# Mutations in a minibinder against MraZ

The target is the transcriptional regulator MraZ from Eubacteriales.

Target sequence: MFIGEYEHSLDSKNRIIIPSKFRDGLGRDFIITKGLDKCLYVYTKEQWHVLEEKLEKLPLTNKSARAFVRFFFSGANELNTDKQGRVLIPQPLLEYASINKEVVSIGVSNRIEIWSKDNWMEYNDSNIDFDSIAEQMEQLGI

Starting binder sequence: SREERREEIEFLEELKRDILRGLRANEKGYVNFSPETVEEFKEVARELLKIIKKEKEELAKEQ

Modelled complex:
Amino acid sequence: MFIGEYEHSLDSKNRIIIPSKFRDGLGRDFIITKGLDKCLYVYTKEQWHVLEEKLEKLPLTNKSARAFVRFFFSGANELNTDKQGRVLIPQPLLEYASINKEVVSIGVSNRIEIWSKDNWMEYNDSNIDFDSIAEQMEQLGI
Amino acid sequence: SREERREEIEFLEELKRDILRGLRANEKGYVNFSPETVEEFKEVARELLKIIKKEKEELAKEQ
Repeated sequence: MFIGEYEHSLDSKNRIIIPSKFRDGLGRDFIITKGLDKCLYVYTKEQWHVLEEKLEKLPLTNKSARAFVRFFFSGANELNTDKQGRVLIPQPLLEYASINKEVVSIGVSNRIEIWSKDNWMEYNDSNIDFDSIAEQMEQLGI
Repeated sequence: SREERREEIEFLEELKRDILRGLRANEKGYVNFSPETVEEFKEVARELLKIIKKEKEELAKEQ
């Protein structure tokens, strides 16, 4: 289980140091992919496998299932840390999340999210409030 | 079991919330999903809500 918020930075070689509080739980080999917001999701290999199995079992239409696979799995990379806990983030993922220098890593129970500091601050300031979520559910015909 | 069903509902709710946040972020210009991806994600959200409703009804019957 991952909890907490940690500010750190991308170095000149596009590496970040995984926060020490996350390292034991994450392990040295893990999966990183595009988040559904402007961030990156990081999973242990076990959590990723569980996600894969659960997604495959959902009674979704073939079109919906393929959309999910295309988005989550096409961007997925298996990465590992070095002895200092640094990981090299692929440039396409850095561009997707707009990560240039300042980074915030967040524990969200079953995953870690990696945000640019600017996007994280903007996300917090612009909060999706309860009314906004309710309105979106209505727009979907729910 | 009840516990397994409860865990499945929690997974589905989390997944739904992620998709809705992504759709909202796209509306605000924070991410750039293609129009096709947007429509596909809307349909996924609708399907998840139906599945969640069914699972919650089954959970209530197990009381």

All structures and binding changes here come from a prediction model's assessment of each variant, not from measurement.

## K to R at position 53

Binder K53, in helix 2, makes no stable contact with the target. With arginine in its place, the predicted hold is neither tighter nor looser. R53 also finds no lasting partner, which probably explains the indifference. The starting design remains the parent, the best design so far and the basis of the next candidate.

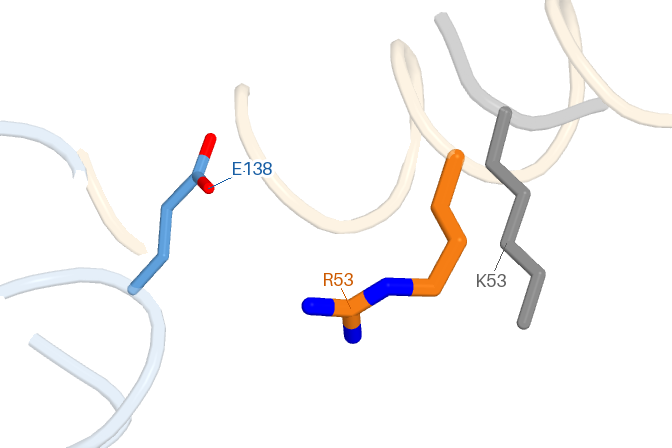
K to R at position 53, with the old side chain in gray, the new one in orange and target E138 in blue. The close-ups each come from a single predicted structure, whose polar contacts are dashed; a bond that most other predictions lack is treated as absent in the text.

## L to M at position 15, E to G at 40, V to I at 44

Binder L15 (helix 1) and V44 (helix 2) rest on target F68, while binder E40 touches target A67 and forms a salt bridge with R70. Together the mutations weaken predicted binding and are discarded. M15 meets target L55 and I44 meets target L58, L60, A65 and F68, but G40 only grazes the surface. Glycine removes a charged side chain and tends to destabilize helices, a plausible cause that this candidate does not isolate.

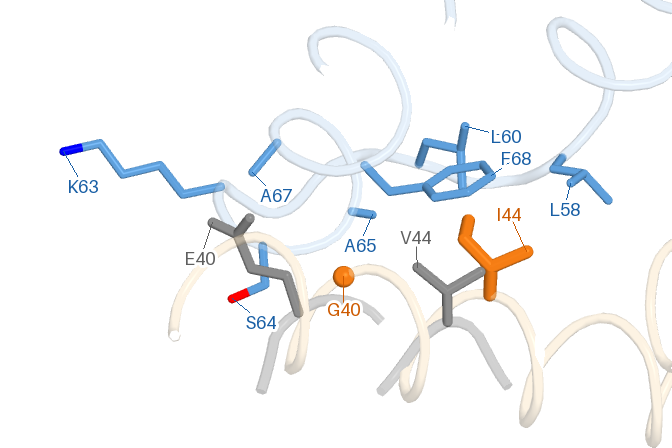
V to I at position 44 and E to G at 40, with target L58, L60, A67 and F68.

## Y to R at position 30

Y30, in the binder's loop, lies against target E122 and makes a backbone hydrogen bond to K38. The arginine variant is predicted to bind more strongly and becomes the parent. R30 keeps the backbone bond and adds a salt bridge to target D37, suggesting that this acidic loop residue rewards a complementary charge.

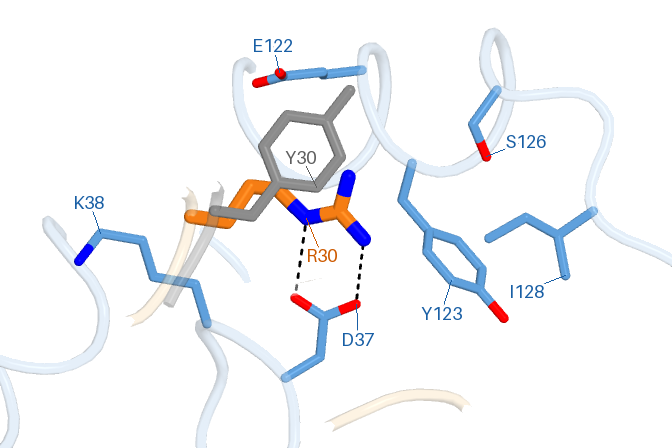
Y to R at position 30, with target D37, K38 and E122.

## A to F at position 25, E to V at 40, E to D at 47

Binder A25 sits against target D37, E40 contacts target A67 and R70, and E47 touches target L60 and hydrogen-bonds to T61 and S64. Given these mutations, predicted binding drops sharply, and the parent is kept. F25 reaches target W115 and Y123, V40 loses its salt bridge, and the shorter D47 keeps only target L60 and the T61 backbone. The bridge from binder R30 to target D37 also disappears. Both crowding and lost polar contacts may contribute.

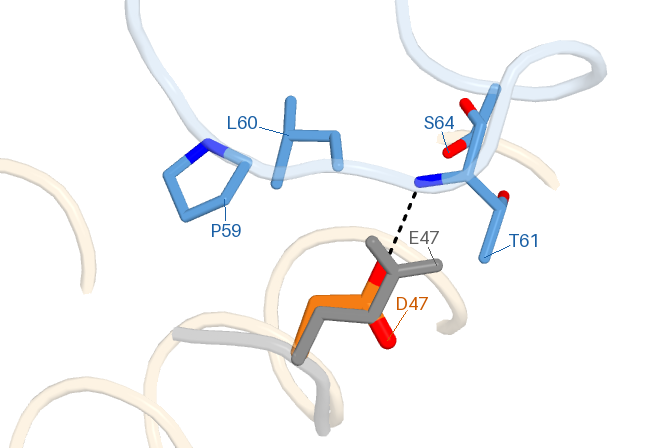
E to D at position 47, with target L60, T61 and S64.

## L to F at position 15, R to P at 30, E to P at 47

Binder L15 contacts target L55 and F68, R30 engages target D37 and K38, and E47 holds target L60, T61 and S64. The predicted outcome of replacing all three is a steep decline, and the candidate is dropped. The binder cannot be placed reliably, so its new contacts are unknown. Proline lacks a backbone NH and may disrupt helix 2 at position 47, compounding the loss of two charged side chains.

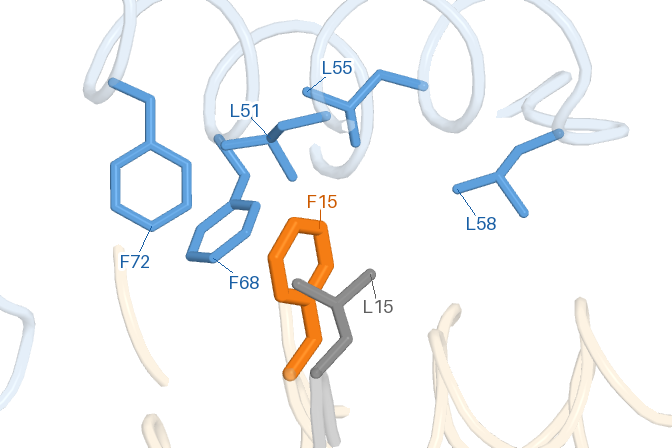
L to F at position 15, with target L55, L58 and F68.

## L to I at position 49

Binder L49, in helix 2, lies against target M137 and I142. Changing it to isoleucine leaves the modelled hold about the same, and the parent stands. I49 only brushes target I142, so close packing here appears dispensable.

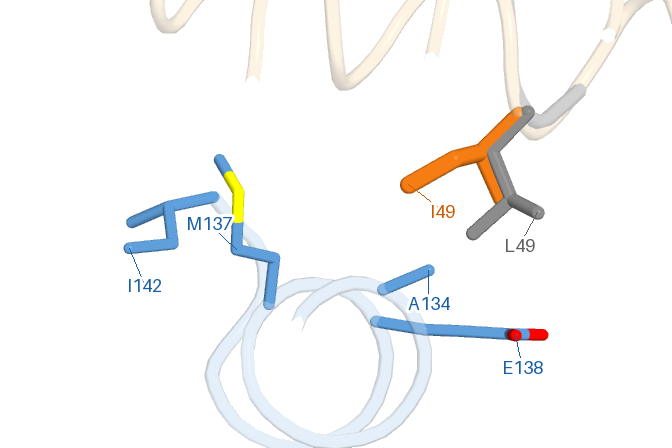
L to I at position 49, with target M137 and I142.

## L to A at position 23, K to V at 42, R to Y at 46

Binder L23 grazes target Q136 and L140, K42 rests on target L140, and R46 hydrogen-bonds to that residue's backbone and touches target I142. The mutations weaken predicted binding and are not retained. None of the new residues keeps a stable contact, suggesting a looser grip on the target's C-terminal end, though their individual shares are unresolved.

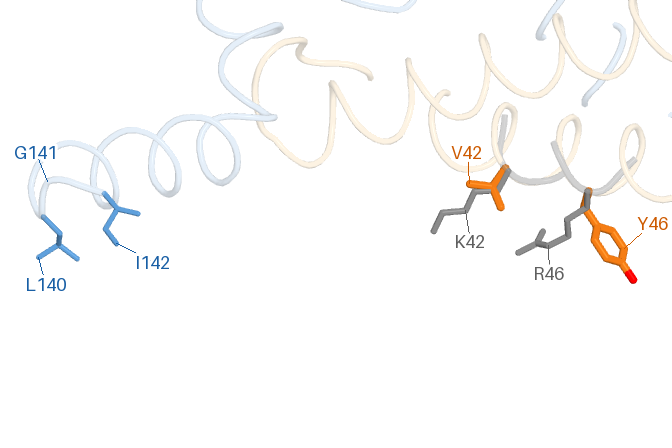
R to Y at position 46 and K to V at 42, with target L140, G141 and I142.

## K to R at position 16

Binder K16, in helix 1, leans on target M137. Set against the parent, the arginine variant is a stronger predicted binder and is carried forward. R16 hydrogen-bonds to the backbone of target A134 and I142, and neighboring binder R17 gains a salt bridge to target D131. The branched guanidinium group probably spans backbone acceptors that lysine's single amine cannot.

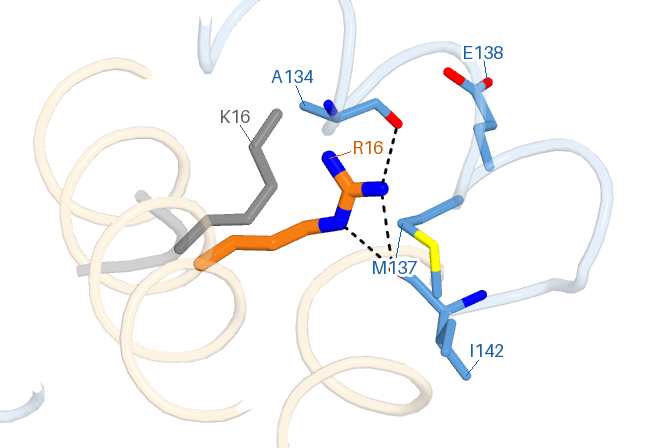
K to R at position 16, with target A134, M137 and I142.

## F to Y at position 33, T to R at 37, I to L at 51

Binder loop residue F33 contacts target F71; in helix 2, T37 has no stable partner and I51 skims target P59. With these mutations, predicted binding rises, and all three enter the parent. Y33 hydrogen-bonds to target Y96 and the L36 backbone, R37 takes over the contact with target F71, and L51 settles against target P59. The likely benefit is new hydrogen bonding without leaving F71 uncovered, but no single mutation can be credited.

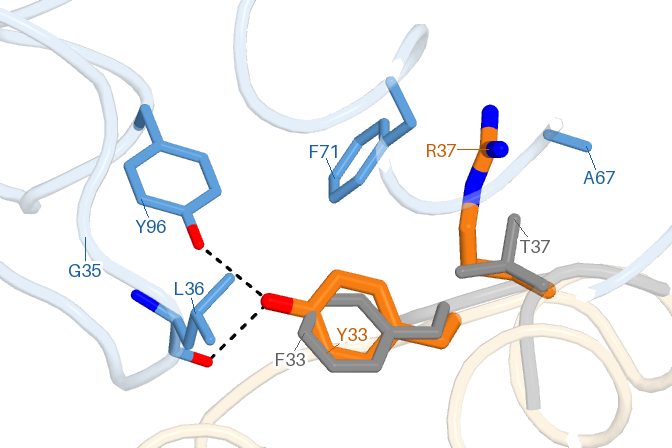
F to Y at position 33 and T to R at 37, with target L36, F71 and Y96.

## E to R at position 14, E to A at 43, L to M at 49

Binder E14 scarcely reaches target N110, E43 touches target N62, S64 and A65, and L49 touches target E138, G141 and I142. The computed outcome is essentially no change in binding, so the parent stays. R14 has no stable partner, A43 retains target S64 and A65, and M49 keeps leucine's contacts. These positions appear tolerant, unless opposing effects cancel.

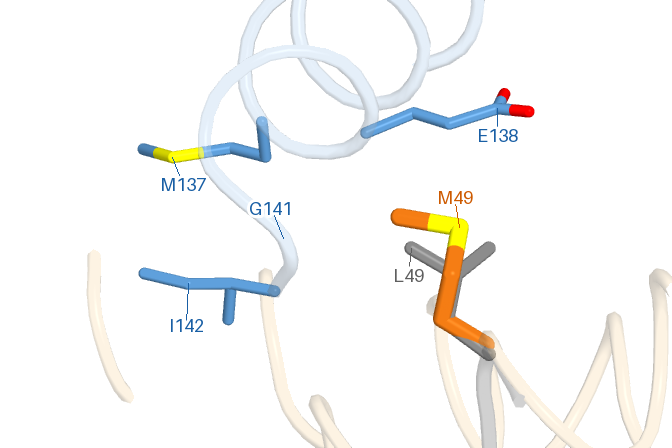
L to M at position 49, with target E138, G141 and I142.

## F to M at position 11, Y to F at 33, E to Q at 40

Binder F11, in helix 1, covers target L51, K54 and L55. Y33 bonds to target L36 and Y96, and E40 now lies against target S64, A67 and F68. The predicted hold after these changes is much looser, and they are rejected. M11 touches target V50 and K54 but neither leucine, F33 trades its hydrogen bonds for target F71, and Q40 loses target F68. Any of these losses could contribute.

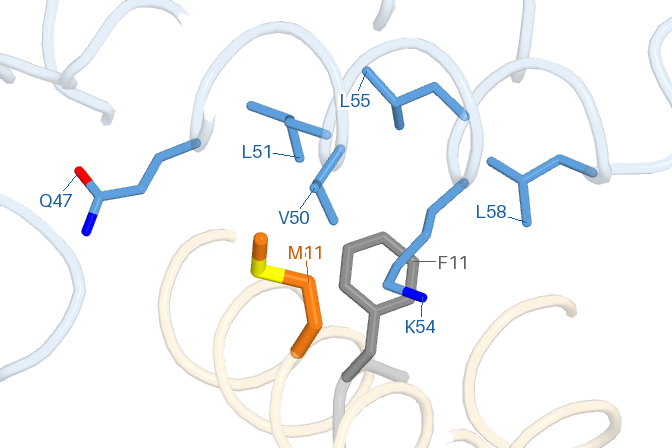
F to M at position 11, with target V50, L51, K54 and L55.

## E to Y at position 8, R to L at 17, R to Y at 30

Binder E8 lightly touches target L58, while R17 and R30 pair with target D131 and D37, respectively. The mutations are predicted to weaken binding and are set aside. Y8 meets target L58, L17 meets target F130, and Y30 hydrogen-bonds to target E122. These gains apparently fail to repay the lost salt bridges.

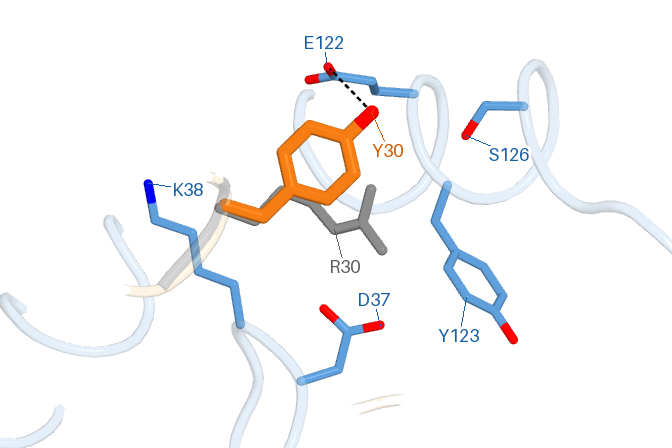
R to Y at position 30, with target D37, K38 and E122.

## L to M at position 15

In the current parent, L15 contacts target L55. The methionine variant is a roughly equivalent predicted binder and is not adopted. M15 keeps that contact, as suits a hydrophobic side chain of similar size. This hints that the earlier decline involving M15 arose at position 40 or 44, although the parent differed.

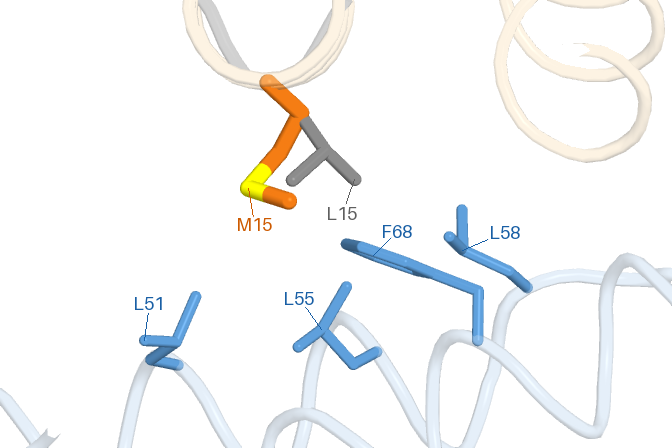
L to M at position 15, with target L51, L55 and F68.

## V to H at position 31

V31, in the binder's loop, rests on target D37 and K38. Given histidine, modelled binding drops, so valine stays. H31 hydrogen-bonds to the backbone of target L36, D37 and K38 and touches Y96, while binder R21 loses its bond to target Y123. The local gains do not explain the decline; burying a larger, polar ring may carry a cost.

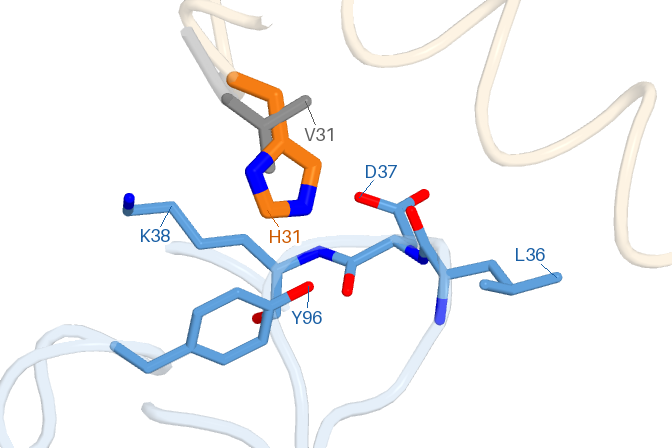
V to H at position 31, with target L36, D37, K38 and Y96.

## E to N at position 40

Binder E40 lies across target S64, A67 and F68. With asparagine substituted, the predicted outcome is a decline, and glutamate is kept. N40 only grazes target A67, and binder Y33 loses its bond to target Y96. Asparagine is probably too short to cover this helical surface, though the lost charge may also matter.

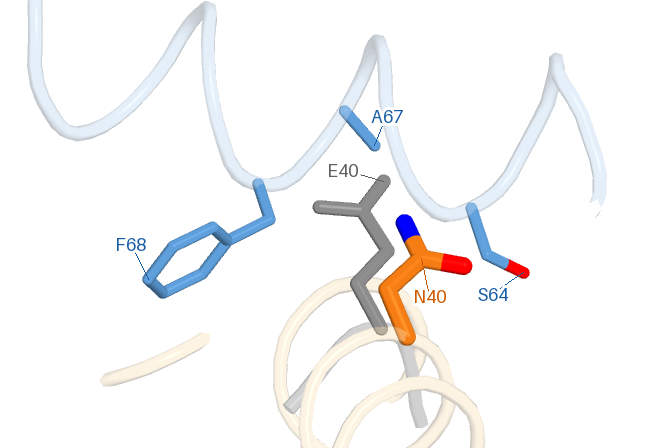
E to N at position 40, with target S64, A67 and F68.

## A to F at position 25

Binder A25, in helix 1, sits against target D37. Phenylalanine makes the predicted hold far looser and is rejected. F25 adds contacts with target W115 and Y123, but binder R24 comes away from target I128 and I133. The bulky ring likely disturbs the surrounding fit, and could account for much of the earlier decline that included it.

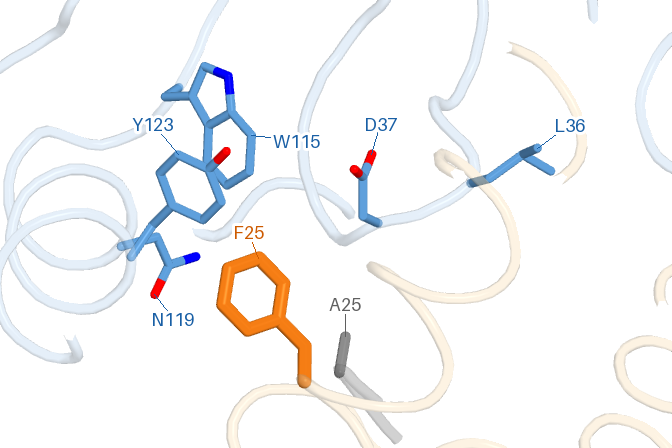
A to F at position 25, with target D37, W115 and Y123.

## R to V at position 30

Binder R30 forms a salt bridge with target D37. Valine weakens predicted binding, and the parent is retained. V30 touches target K38 but cannot pair with the aspartate. Together with the tyrosine comparison, this supports a role for positive charge here. The bond from binder D18 to target Y41 also disappears, but it does so in neutral candidates too, making it an unlikely cause.

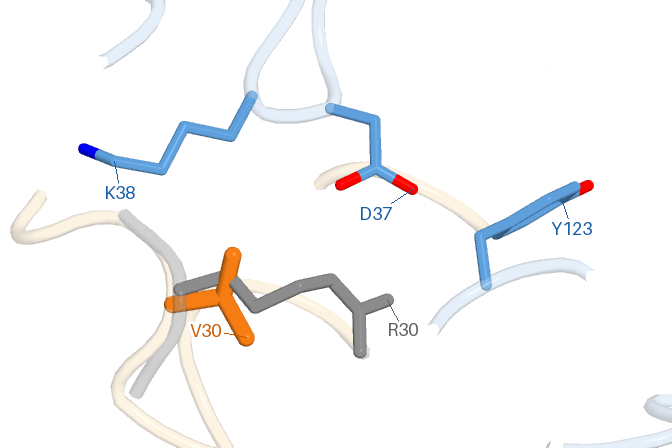
R to V at position 30, with target D37, K38 and Y123.

## Final design and target preferences

The best design carries K to R at position 16, Y to R at 30, F to Y at 33, T to R at 37 and I to L at 51. It is predicted to bind far better than the starting design, with a confidently modelled interface.

Final binder sequence: SREERREEIEFLEELRRDILRGLRANEKGRVNYSPERVEEFKEVARELLKLIKKEKEELAKEQ

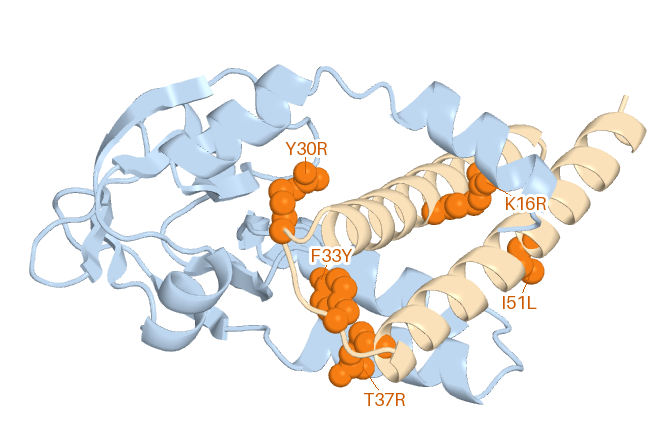
The final complex, with the target in pale blue, the binder in pale orange and side chains that differ from the start as orange spheres.

The predictions favor hydrophobic packing supported by specific polar contacts. Binder F11 and L15 cover the patch around target L55, while binder I19, F41 and V44 gather on target F68. Single mutations support arginine at binder position 16 for the target's C-terminal backbone and at 30 for target D37, along with small alanine at 25, compact valine at 31 and glutamate at 40. Less directly, combined mutations favor an aromatic ring at 11, arginine at 17, 37 and 46, tyrosine at 33, glutamate at 47 and leucine at 51. Positions 15, 49 and 53 tolerate the conservative replacements tried alone.

The predictions disfavor bulk at positions 25 and 31 even when it adds contacts, a shortened side chain at 40, and trading salt bridges to the target's aspartates for packing. Glycine or proline in helix 2 is probably also best avoided, although each appears only alongside other mutations.